A nanobody against a Desulfobacter acetyltransferase

The starting design was a 126-residue nanobody that lay with its CDR2 and CDR3 loops across a helix and neighbouring strands of its target, the [ribosomal protein bS18]-alanine N-acetyltransferase of Desulfobacter sp. Every structure and change in binding here was computed, not measured.

The target sequence: MSNDNARNYAVRHHSPAKSKDIIGYICYRVFSDKMHILKVAVALEWRGKGIASWLINACLKRTVKIGVGAAFLEVRCSSISAVKLYLKLGFDIVEKRKNYYLNPKEDASVMTRTLKEES

The starting nanobody, numbered sequentially like the target: QVQLVESGGGLVQAGDSLRLSCAASGRIDNRYIMAWFRQAPGKEREFVAAIFLRADVTYYADSVRGRFTISKDNAKNTVNLRMNSLKSEDTAIYYCAAVRSRGNIDFDDENEYDYWGQGTQVTVSS

The two are predicted to dock like this:
């Protein structure tokens, strides 16, 4: 799949001291009926406030409206806080991909969530 | 229905190894998460290790990481906990637990698990 389906969604902060600062972002692709979450990042000073959860939920809602039936991602097996976040958001661990990550070498947990359009 | 039976507990010396087994009966498919919890006298039950059977992905409490290994044996329908380099603080009743994954499971929270074994005592003397 090419990067022509890649999409980005960012949340920005406006304050008198730091207008235009990015608080967090999510990078994903949509192909066929699936959403592939590529990266979720939240600025250090904004972590622990539910921003990652909000970003993911917002993007899931948007992709359901265009007919997406499932979302999936890879995460380092050792990234327990990220894994717990995705589990809380309704993802399941369905596969392990050996040596998926490099520097350091590490297996990935492949996580999926079935998405249903609201009727 | 799922029934879980633990075995392999006993009295060992600090530094020894021990292997616990959890035999599952009934309808266990690969959508299950199986886990070990432990409870020392006078303490709350705490998470030890979990395995997602479908993906063969494992997680460990920090206190046991690197010393304990959870694994499955599909042929025997068992989940094992190999415990190396045992310490006196590992003394506890060890419980096997199981739940069928529904995609919203906090795997180290004992309240998520539907099925429990009776427990097996592990005692580590100095």
């Amino acid at each position: 799949m090419s990067n022509d389906n890649a999409r980005n969604y960012a949340v920005r902060h406006h304050s008198p001291a730091k207008s235009k600062d990015i608080i967090g972002y999510i990078c994903y692709r949509v192909f066929s009926d699936k959403m592939h979450i590529l990266k979720v990042a939240v600025a250090l000073e904004w972590r622990g406030k539910g921003i990652a959860s909000w970003l993911i939920n917002a993007c899931l809602k948007r992709t359901v409206k265009i007919g997406v039936g499932a979302a999936f991602l890879e995460v380092r097996c050792s990234s327990i806080s990220a894994v717990k976040l995705y589990l809380k958001l309704g993802f399941d661990i369905v596969e392990k991909r050996k040596n998926y990550y490099l520097n350091p070498k590490e297996d990935a947990s492949v996580m999926t969530r079935t998405l249903k359009e609201e009727s | 229905q799922v029934q879980l039976v633990e075995s392999g507990g006993g009295l060992v010396q600090a530094g020894d190894s021990l292997r616990l087994s959890c035999a599952a009966s009934g309808r266990i498919d690969n959508r299950y998460i199986m886990a070990w919890f432990r409870q020392a006298p006078g303490k709350e039950r705490e998470f030890v290790a979990a395995i997602f059977l479908r993906a063969d992905v494992t997680y460990y409490a920090d206190s046991v990481r690197g010393r304990f290994t959870i694994s499955k044996d599909n042929a025997k329908n068992t989940v094992n906990l190999r415990m190396n380099s045992l310490k006196s603080e590992d003394t506890a009743i060890y419980y096997c637990a199981a739940v069928r994954s529904r995609g919203n499971i906090d795997f180290d929270d004992e309240n998520e698990y539907d099925y429990w074994g009776q427990g097996t005592q592990v005692t580590v003397s100095s």

From CDR2, F52, V57 and Y59 covered a hydrophobic patch formed by target I80, V83, L87 and I93, while binder residues 54 to 56 followed the target strand from I93 to K96. From CDR3, F107 rested against target K84 and L87, D106 and D108 formed salt bridges with K84, and S101 hydrogen-bonded to target D92. Each round made swaps in the nanobody, starting from the best design so far, the parent.

We begin with F52L+D106S, where predicted binding suffered badly and no reliable placement emerged. F52 had touched target L87 and I93, and D106 had paired with K84. Losing an aromatic ring and a charge together may have been too much.

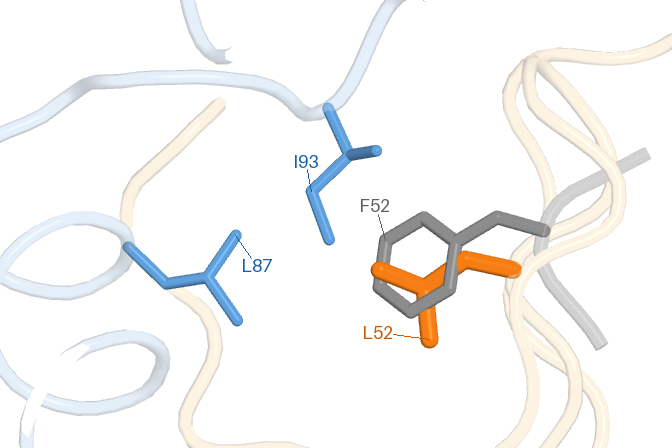
F52L beside target L87 and I93, with the old side chain gray, the new one orange and target residues blue. These views use one predicted model apiece and draw its polar contacts as dashes; the text follows the consensus of the predictions, so the two can differ.

Between the parent and A55G+D56A, neither was the better predicted binder. Glycine gave up alanine's packing along target I93 to E95, and A56 lost a backbone hydrogen bond to K96. New contacts elsewhere, including binder Y59 with target C77, may have compensated. The parent stayed.

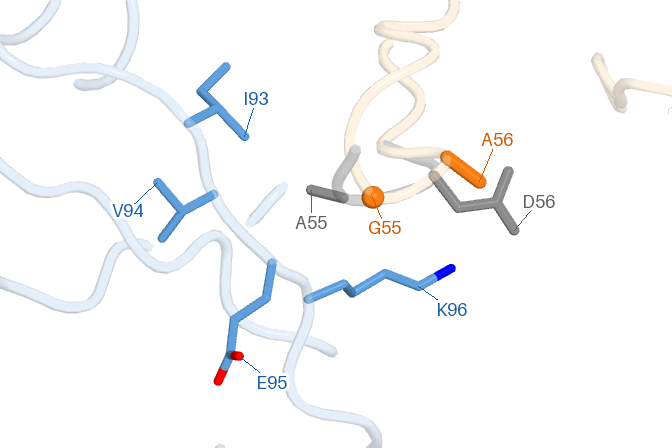
A55G+D56A with target I93, V94, E95 and K96.

Once A55W+N104W was made, the modelled interaction was severely undermined, with no dependable arrangement. A55 had sat against the target strand, and N104 had grazed target L87 and K88. Either site may have lacked room for tryptophan.

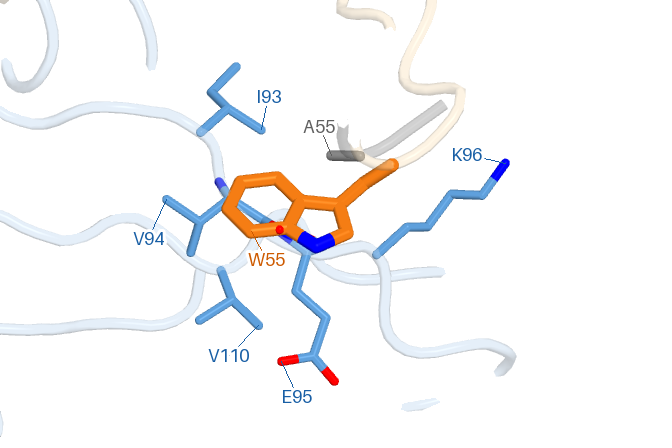
A55W laid onto the parent's pose, near target I93 to K96 and V110.

In our computational screen, D29S+D108E was predicted to strengthen binding, and it became the parent. Binder position 29, in CDR1, made no lasting contact either way. The longer E108 kept the salt bridge to target K84, while D106 lost its own and Y59 lost a hydrogen bond to target S109. Glutamate may have reached the lysine more comfortably, but the contacts did not explain the gain.

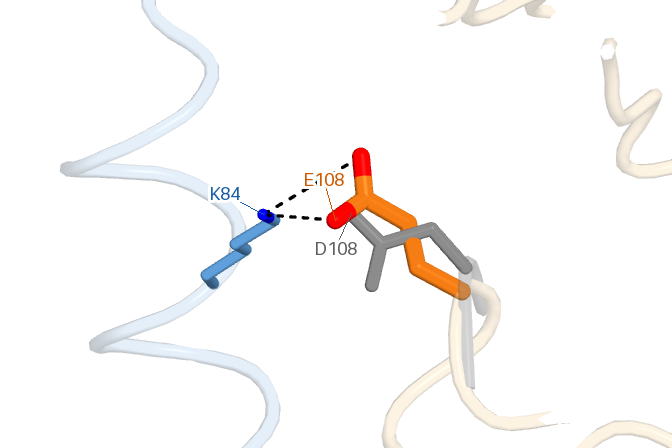
D108E with target K84.

With F52V+V57F, predicted binding improved, and both swaps were carried forward. V52 kept target I93 but released L87. V57 had touched target I93 and K96, whereas F57 spread across I80, V83 and I93. Moving the ring plausibly covered the hydrophobic patch better, though neither swap was tested alone. Meanwhile, binder D56 traded its backbone bond to K96 for a salt bridge, and Y59 gained a hydrogen bond to K84 as E108 lost its bridge there.

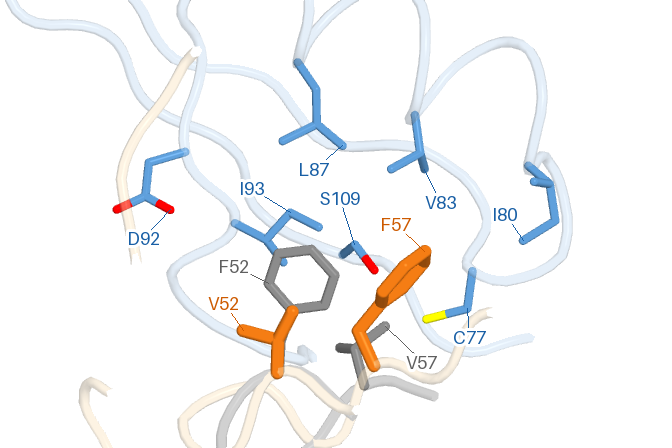
F52V+V57F among target residues including I80, V83, L87 and I93.

Against F107L+D114R, the parent was by far the better predicted binder, and the variant could not be placed with confidence. F107 had leaned on target L87, while binder D114 had no stable contact. The smaller side chain or the charge reversal could have been responsible.

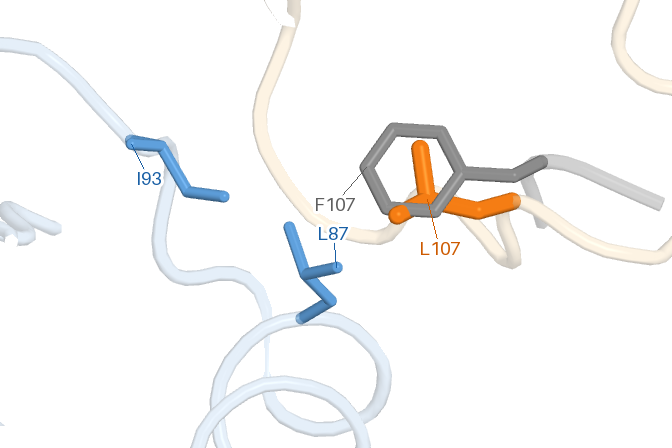
F107L with target L87 and I93.

After Y59I+D114R, the computed interaction was also greatly weakened, again without a trustworthy pose. Y59 had touched target I80 and hydrogen-bonded to K84, a bond isoleucine cannot make. However, two setbacks now shared D114R, hinting that this reversal in CDR3 mattered indirectly.

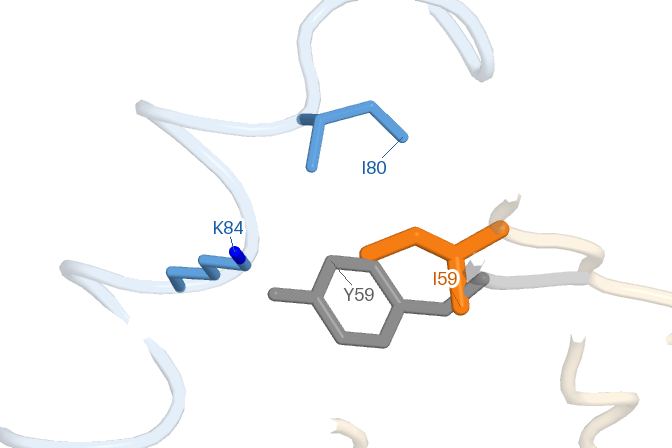
Y59I with target I80 and K84.

Y59I+D109S was predicted to weaken binding, though the complex held together. I59 kept target I80 but let go of K84, which paired with binder E108 again. Binder position 109 had no persistent contact before or after, so the cost could not be assigned to either swap.

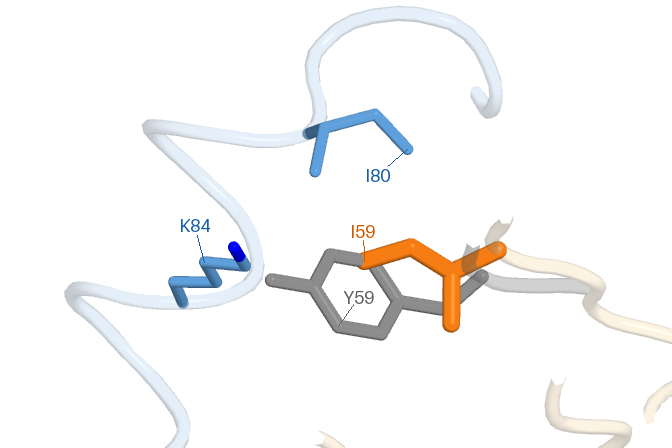
Y59I beside target I80 and K84.

For A55G+R102H, predicted binding fell sharply, leaving no convincing complex. A55 had rested against target E95, and R102 had only brushed target D92. Since glycine had been tolerated in an earlier background, suspicion fell on R102H, which may have removed a useful positive charge near that aspartate.

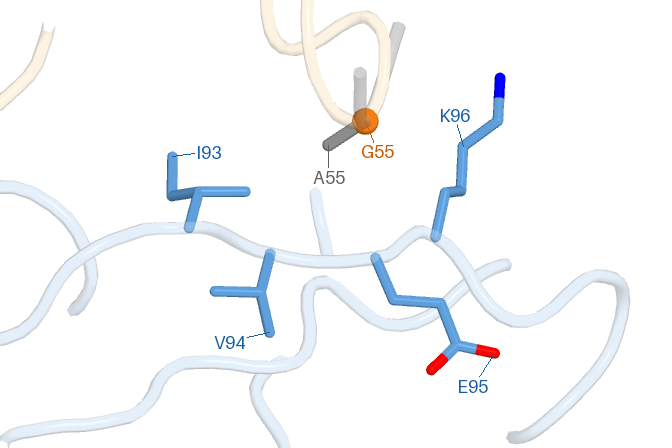
A55G with target I93, V94, E95 and K96.

Compared with R54W+A55Y, the parent was expected to bind much better, and the variant found no settled position. R54 had lain against target V94 and hydrogen-bonded to its backbone, with A55 beside E95. Two large rings may have crowded this strand, in keeping with the earlier result involving A55W.

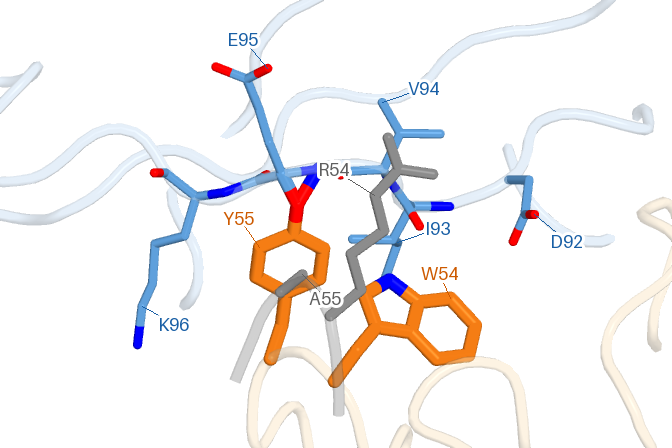
R54W+A55Y along target D92 to K96.

Making R54L+F57R left the modelled interaction far weaker, with no credible pose. Leucine could not supply arginine's hydrogen bond to target V94, and R57 put a charge where phenylalanine had covered target I80, V83 and I93. Either could explain the loss.

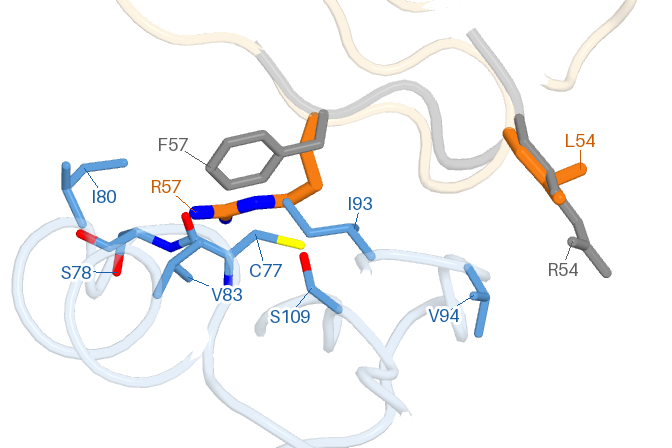
R54L+F57R laid onto the parent's pose, near target residues including I80, V83, I93 and V94.

The screen predicted that T58P+I105V would weaken binding greatly, and the placement became uncertain. T58 had only skimmed target I80, and I105 target L87, so lost contacts explained little. Proline may have distorted the backbone between binder F57 and Y59.

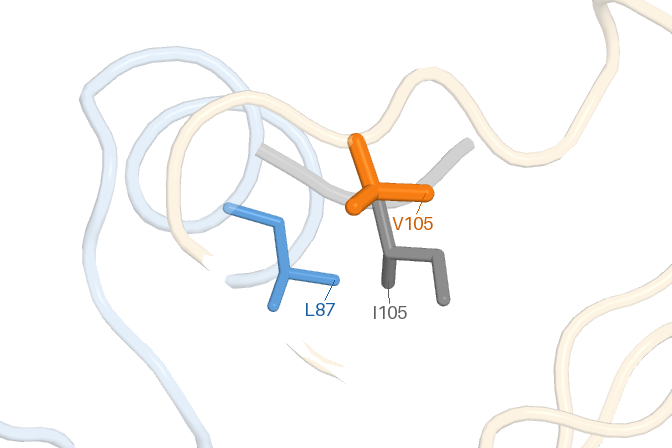
I105V with target L87.

As for V52F+A55G, predicted binding suffered. The restored F52 reached target L87 as well as I93, while G55 loosened its hold on E95. Binder F107 and E108 also gained contacts with K84, yet the design did worse. Perhaps a ring at 52 was less welcome alongside F57, although the glycine may have contributed.

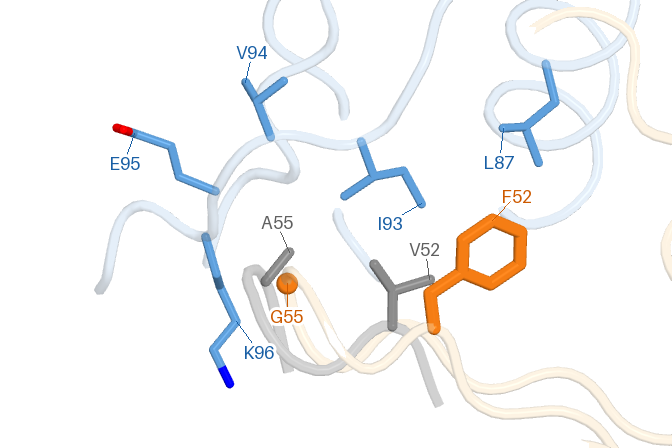
V52F+A55G with target L87 and I93 to K96.

Of the parent and R102G+F107W, the parent was much the stronger predicted binder, with the variant lacking a reliable fit. Tryptophan may have been too bulky for F107's place against target L87. Alternatively, losing binder R102 near target D92 may have hurt, as suspected with R102H.

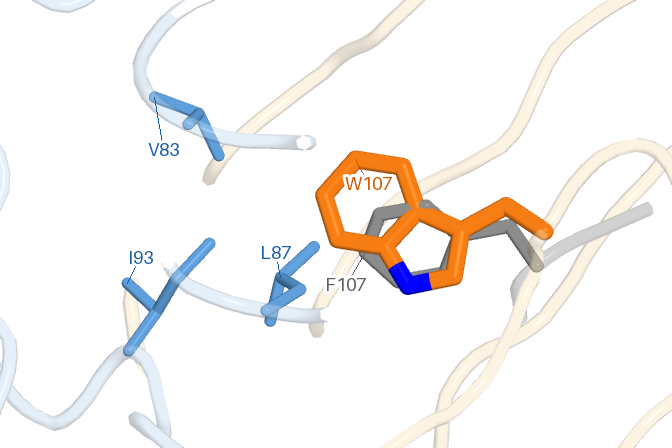
F107W with target V83, L87 and I93.

Once Y59I+F107L was made, the predicted interaction was strengthened, giving a new parent. I59 kept target I80 but dropped K84, L107 kept target L87, and binder E108 regained its salt bridge to K84. That bridge had also returned in weaker variants, so it could not be the whole explanation. The two smaller side chains may have fitted better together, and their success cast further suspicion on their earlier partners, D114R and D109S.

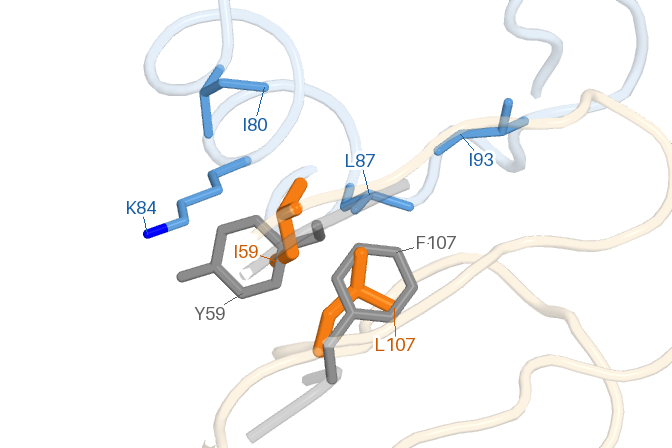
Y59I+F107L with target I80, K84, L87 and I93.

This design was the best overall, carrying D29S+F52V+V57F+Y59I+F107L+D108E. It was predicted to bind far better than the start, with moderate confidence in the modelled interface.

The final sequence: QVQLVESGGGLVQAGDSLRLSCAASGRISNRYIMAWFRQAPGKEREFVAAIVLRADFTIYADSVRGRFTISKDNAKNTVNLRMNSLKSEDTAIYYCAAVRSRGNIDLEDENEYDYWGQGTQVTVSS

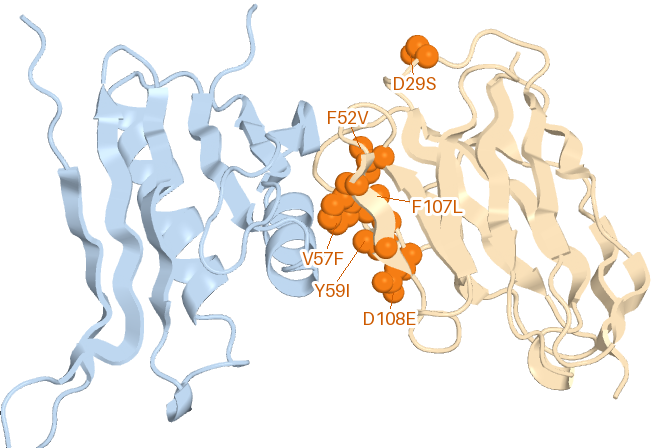
The final complex, with the target pale blue, the binder pale orange and side chains that differ from the start as orange spheres.

For this target, the predictions favored covering the I80, V83, L87 and I93 patch with an aromatic residue at binder position 57, flanked by aliphatic ones at 52, 59 and 107. Around that core, they favored acidic partners for the target's lysines, E108 for K84 and D56 for K96, and a hydrogen-bonding S101 for target D92. Along the strand, they favored keeping binder R54 against V94 and a small residue at 55 beside E95.

They disfavored designs with bulky rings at binder 54 or 55, arginine at 57, proline at 58 or tryptophan at 104 or 107, and those replacing R102, D109 or D114 despite their slight or absent contacts. Because swaps always came in pairs, each of these warnings remained an inference.